# Interface mutations in a minibinder against UPF0251 protein DRP65_05000

The starting design is a 78-residue helical minibinder that lays its second helix across strands and loops of the target, UPF0251 protein DRP65_05000. All structures and binding outcomes here are computational predictions, and none comes from an experiment.

Target sequence: MPRPRHFRRVGCLPQSNYFKPRGVPLAVLQCVNLTVDEIEAVRLADLGGLYQEEAAKKMKVSRQTFGRIIESAHKKIADALVNGKALSIDGGPVEMAPGVEVPPGFFPPAGPGGIGPGGQGRRRGRRRGRHRQG

Starting binder sequence: GEEEDRETMEALLEYLKREPTEDAIERYLIMSLNRAQRALKAARERGEISAEEEERAFRRFQERADEYEEEAEEYLRQ

Helix 2 reaches from target Tyr18 and Lys20 to target Cys31, Asn33, Ser88 and Asp90. Helix 1 meets the proline- and glycine-rich loop around target Pro108, while helix 3 covers target Leu26 to Leu29. Each candidate is made from the template, the best design so far. Residues belong to the binder unless assigned to the target.

## Candidate 1

Helix 1 takes glutamate in place of Ala11, which grazes target Gly111 and Pro112. The mutation is predicted to yield a looser binder and is dropped. Glu11 grazes only target Pro112, the binder shifts, and losses include the salt bridge from Arg35 to target Asp90. The cost may come from this displacement.

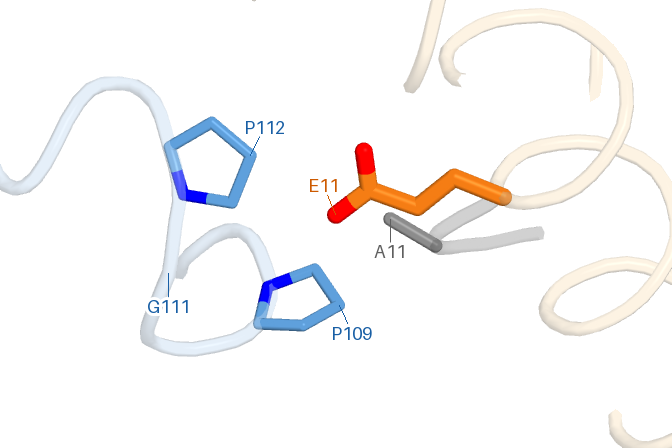
Glutamate (orange) in place of Ala11 (gray), with target Pro109, Gly111 and Pro112 (blue). Throughout, dashed lines are the polar contacts of just the one model drawn; a bond that most other predictions lack is treated as absent in the text.

## Candidate 2

Helix 2 takes leucine in place of Tyr28, which rests against target Pro108. The mutation is predicted to be strongly detrimental to binding, so the template stands. No reliable bound arrangement emerges. Aromatic rings stack well on proline, and leucine may be a poor substitute for that flat face.

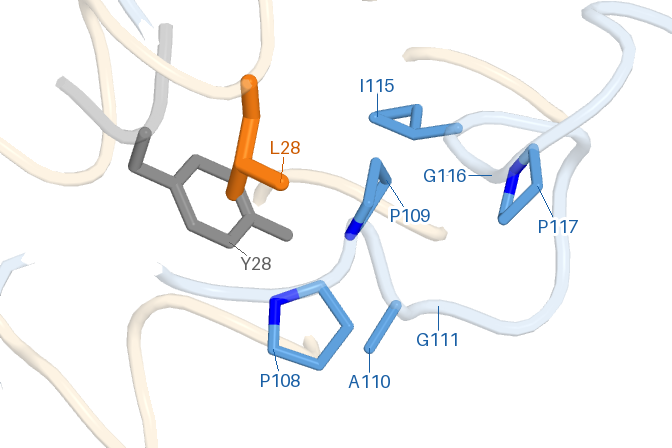
Leucine in place of Tyr28, with the target loop around Pro108 and Ile115.

## Candidate 3

This candidate has leucine in place of Ile30, which contacts target Tyr18 and Lys20 from helix 2, and glycine in place of Asp66, which contacts target Ala27 from helix 3. Carrying both, the binder is expected to bind far worse than the template, and neither is kept. Its placement becomes uncertain. Altered branching may spoil the packing, or glycine may loosen the helix.

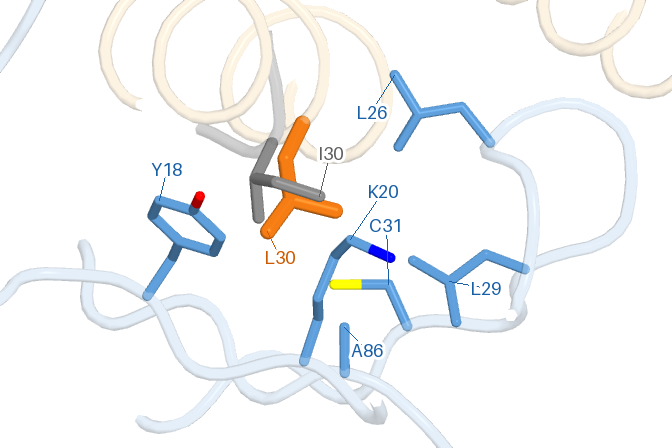
Leucine in place of Ile30, with target Tyr18, Lys20, Leu29 and Ala86.

## Candidate 4

Helix 2 takes aspartate in place of Arg35 and valine in place of Arg38. Both arginines form salt bridges with target Asp90, and they hydrogen-bond to the target's Pro108 backbone and Asn33, respectively. The pair yields a much looser predicted binder and is discarded. No dependable complex forms. Trading positive charges for a negative one near target Asp90 is plausibly unfavorable, although neither mutation is isolated.

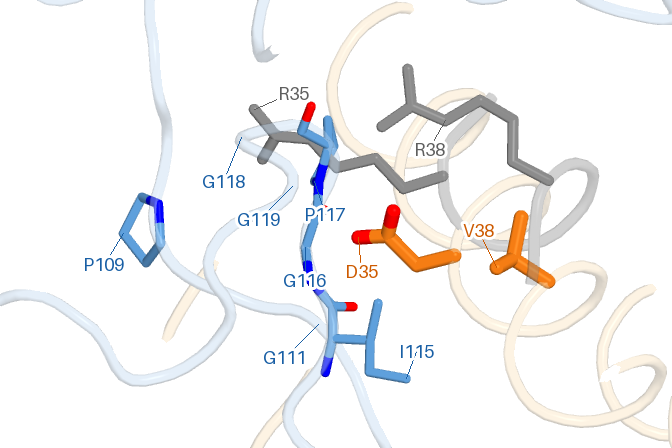
Aspartate in place of Arg35 and valine in place of Arg38, with target Pro109, Ile115 and Pro117.

## Candidate 5

The mutations are methionine in place of Glu3, a helix 1 residue without lasting target contact, and asparagine in place of Asp23, which brushes target Tyr18 from helix 2. Together they are predicted to be strongly detrimental and are not retained. The binder finds no well-defined position, a result these sparse contacts do not explain.

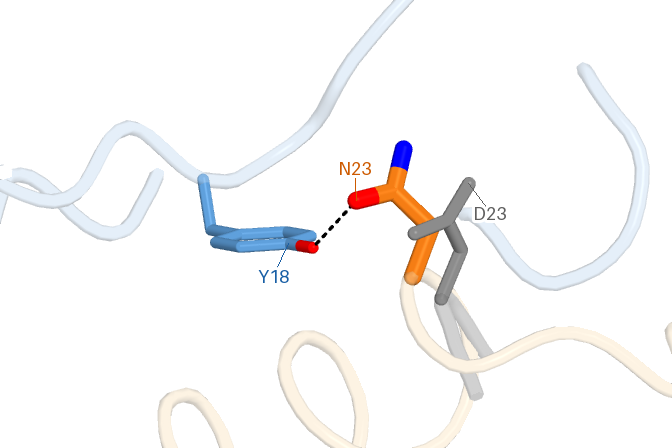
Asparagine in place of Asp23, with target Tyr18.

## Candidate 6

Helix 2 takes glutamine in place of Asn34, which lies against target Asn33 and hydrogen-bonds to target Ser88. Carrying it, the binder is predicted to bind worse than the template, which stays. Gln34 bonds to target Asn33 instead, the binder moves, and Gln37 loses its hold on target Cys31. The longer side chain may crowd the target's strands.

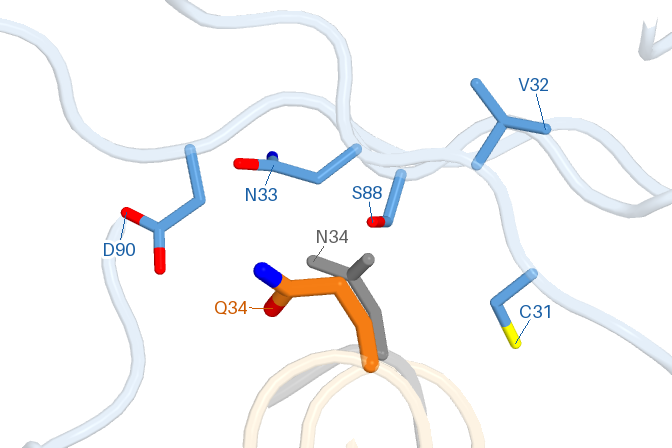
Glutamine in place of Asn34, with target Cys31, Asn33 and Ser88.

## Candidate 7

Helix 2 takes isoleucine in place of Glu26, which hydrogen-bonds to target Tyr18 and touches target Lys20, and histidine in place of Met31, which contacts target Asn17 and Asp90. The pair is predicted to yield a tighter binder, which becomes the template.

Ile26 rests on target Tyr18, which now hydrogen-bonds to Asp23. His31 bonds to the target's Asn17 backbone and Ser88, while Tyr15 and Tyr28 lose loop contacts. Histidine offers polar groups that methionine lacks and may help for that reason, but neither mutation can be credited alone.

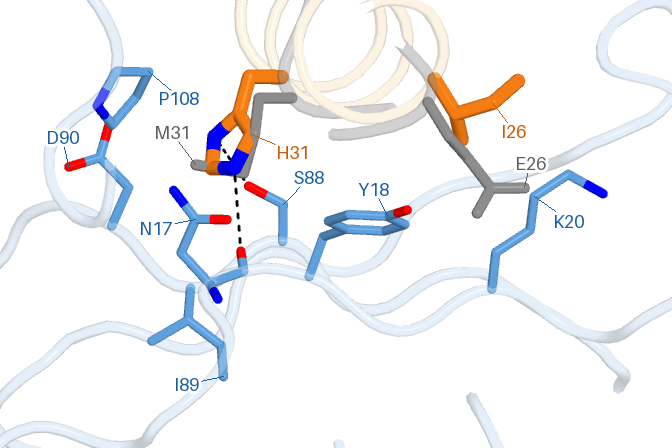
Histidine in place of Met31 and isoleucine in place of Glu26, with target Asn17, Tyr18 and Ser88.

## Candidate 8

The mutation is tyrosine in place of Leu33, which sits on helix 2 against target Leu26 and Cys31. It is predicted to be highly detrimental to binding and is dropped. The binder cannot be placed reliably, perhaps because the ring is too bulky for the space leucine fills.

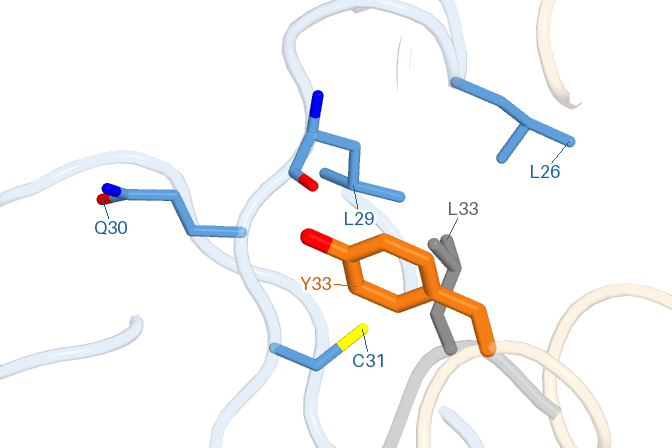
Tyrosine in place of Leu33, overlaid on the template's pose, with target Leu26, Leu29 and Cys31.

## Candidate 9

Helix 2 takes arginine in place of Ile30, now nestled among target Tyr18, Lys20, Leu29 and Ala86. Carrying it, the binder is expected to bind far worse than the template, which is retained. No convincing docking results. A long cationic side chain probably suits neither this largely nonpolar patch nor the target's nearby lysine.

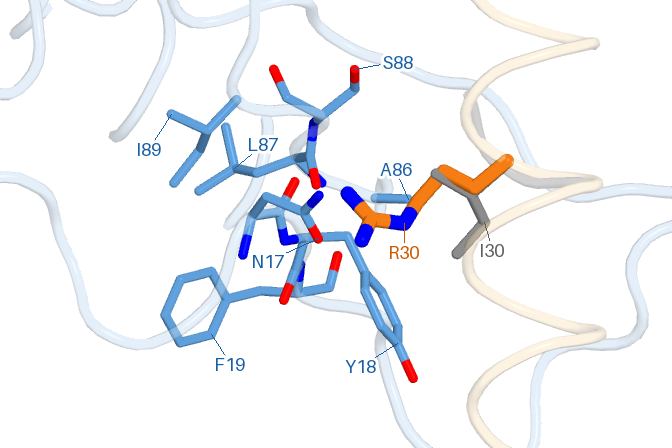
Arginine in place of Ile30, overlaid on the template's pose, with target Tyr18, Ala86 and Ser88.

## Candidate 10

Helix 3 takes isoleucine in place of Glu69, which leans on target Leu26. The mutation is computed to yield a much looser binder and is set aside. Ile69 keeps that contact, but Ile30 parts from target Leu29, and Asp66 from target Leu26 and Ala27. The branched side chain may disturb neighboring packing despite having a hydrophobic partner.

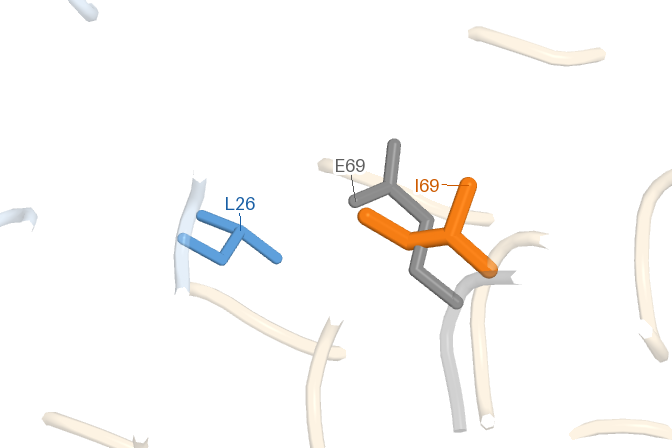
Isoleucine in place of Glu69, with target Leu26.

## Candidate 11

Helix 2 takes glutamine in place of Arg38, which hydrogen-bonds to target Asn33 but no longer pairs with target Asp90. The mutation is predicted to be beneficial for binding and joins the template. The binder shifts, leaving Gln38 only lightly touching target Asn33. No new contact explains the gain, though removing a long, charged side chain may let the helix settle.

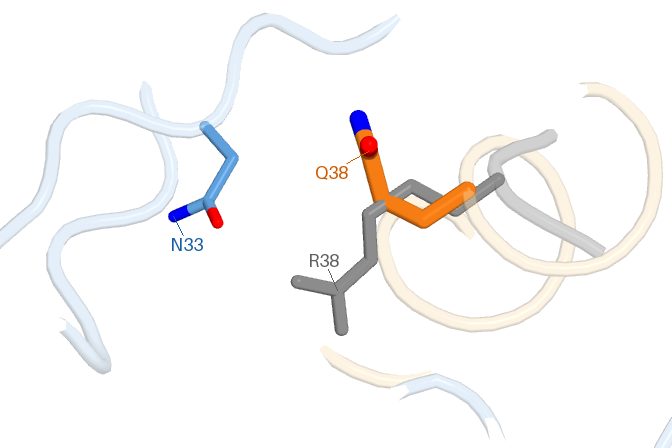
Glutamine in place of Arg38, with target Asn33.

## Candidate 12

Helix 2 takes tyrosine in place of Arg27, which contacts target Asn17 and Tyr18, and glutamate in place of Ile30, which fills the patch between target Tyr18 and Ala86. Carrying both, the binder is predicted to bind far worse than the template, so neither is adopted. Its position is unresolved. Burying charge at position 30 is a likely cause, as with arginine, but the tyrosine may contribute.

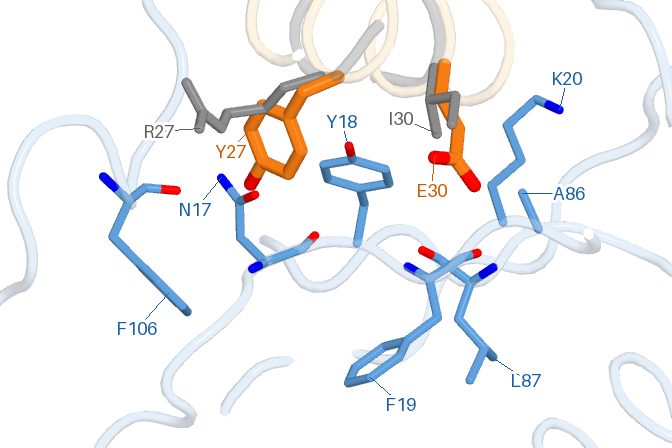
Glutamate in place of Ile30 and tyrosine in place of Arg27, overlaid on the template's pose, with target Asn17, Tyr18 and Lys20.

## Candidate 13

This candidate has methionine in place of His31, which hydrogen-bonds to target Asn17 and Ser88, and tryptophan in place of Gln37, which bonds from helix 2 to the backbone of target Cys31. The pair yields a much looser modelled binder and is discarded. No trustworthy complex emerges. Since the starting design accommodates Met31, suspicion falls on the bulky tryptophan, though it is not tested alone.

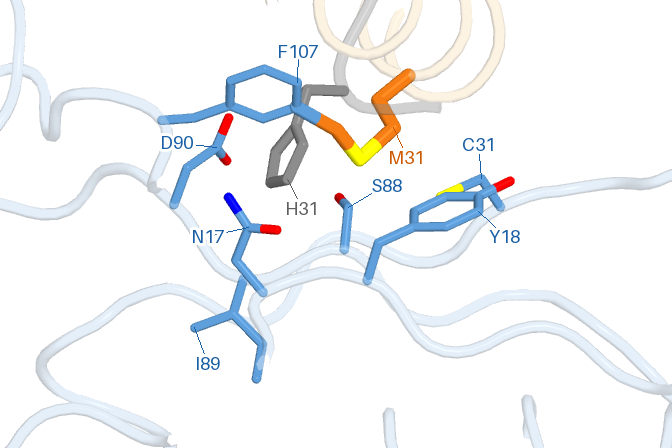
Methionine in place of His31, with target Asn17, Ser88 and Asp90.

## Candidate 14

The current template takes glutamate in place of Ala11, which skims target Pro112. The mutation is predicted to be roughly neutral for binding and is not kept. Glu11 makes no lasting target contact. The binder shifts, and His31 loses bonds while Arg27 reaches target Gly105 and Asn34 bonds to target Asn33. These changes may cancel, and the contrast with candidate 1 suggests that the surrounding sequence matters.

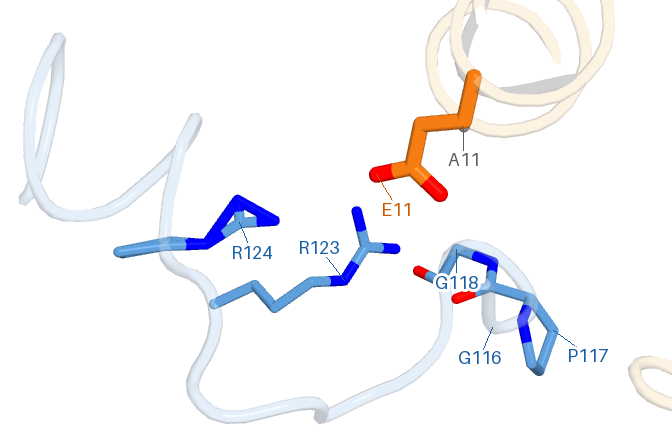
Glutamate in place of Ala11, with the earlier binder overlaid on the new pose, and target Gly116, Pro117 and Arg123.

## Candidate 15

Two starting residues return: glutamate in place of Ile26, which touches target Tyr18, and methionine in place of His31, which bonds to target Asn17 and Ser88. Carrying both, the binder is expected to bind much like the template, which remains unchanged. In a shifted pose, Glu26 bonds to target Tyr18 as Asp23 loses that bond, and Met31 meets target Asp90 and Pro108. With Gln38 present, the two pairs appear to be comparable solutions.

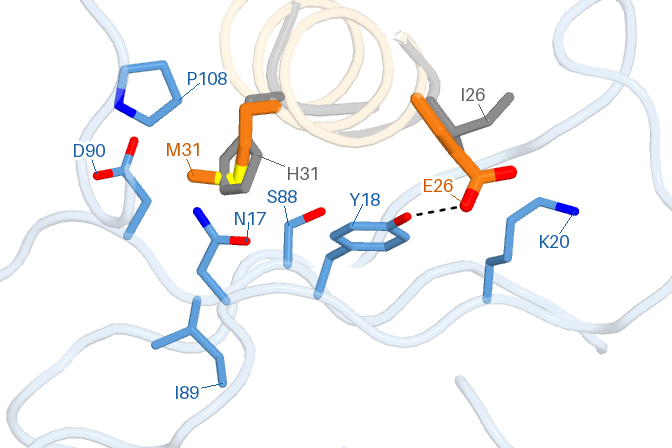
Methionine in place of His31 and glutamate in place of Ile26, with target Tyr18, Lys20, Asp90 and Pro108.

## Candidate 16

Helix 2 takes alanine in place of Asn34, which presses against target Cys31, Asn33 and Ser88. The mutation is predicted to yield a tighter binder and is carried forward. Ala34 only grazes those residues, and His31 loses its bond to target Ser88. However, Glu7, Tyr15 and Arg27 gain contacts with target Pro112, Gly105 and Pro108, respectively. A small, helix-favoring residue may seat the binder better, consistent with the penalty for glutamine here.

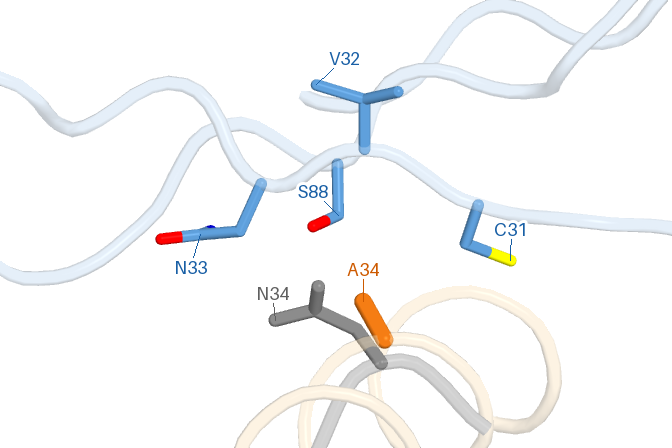
Alanine in place of Asn34, with target Cys31, Asn33 and Ser88.

## The final design and the target's preferences

Candidate 16 is the best design overall. It combines Ile26, His31, Ala34 and Gln38, and is predicted to bind far better than the start, with a confidently modelled interface.

Final binder sequence: GEEEDRETMEALLEYLKREPTEDAIIRYLIHSLARAQQALKAARERGEISAEEEERAFRRFQERADEYEEEAEEYLRQ

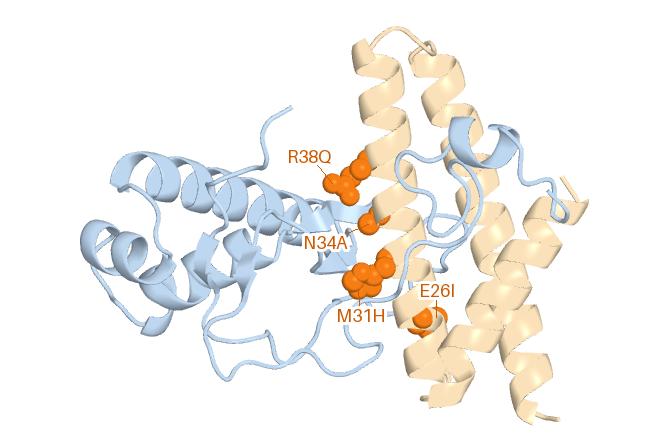
The final complex, with the target pale blue, the binder pale orange and side chains that differ from the start as orange spheres.

The predictions favor an interface centered on helix 2, with isoleucine at position 30 against target Tyr18, Leu29 and Ala86, and leucine at 33 against target Cys31. They prefer a small residue at 34 and neutral glutamine at 38, which bonds to target Asn33 in the final model. Arg35 pairs with target Asp90 and Gln37 bonds to the backbone of target Cys31, so both appear worth keeping, although neither is mutated alone. Positions 26 and 31 accept either tested pair once Gln38 is present. On the flanks, Tyr15 engages the target's proline-rich loop, while Gln62, Asp66 and Glu69 cover target Leu26 to Leu29.

The predictions disfavor charge at position 30, added bulk at 33 or 34, leucine in place of Tyr28 and isoleucine in place of Glu69.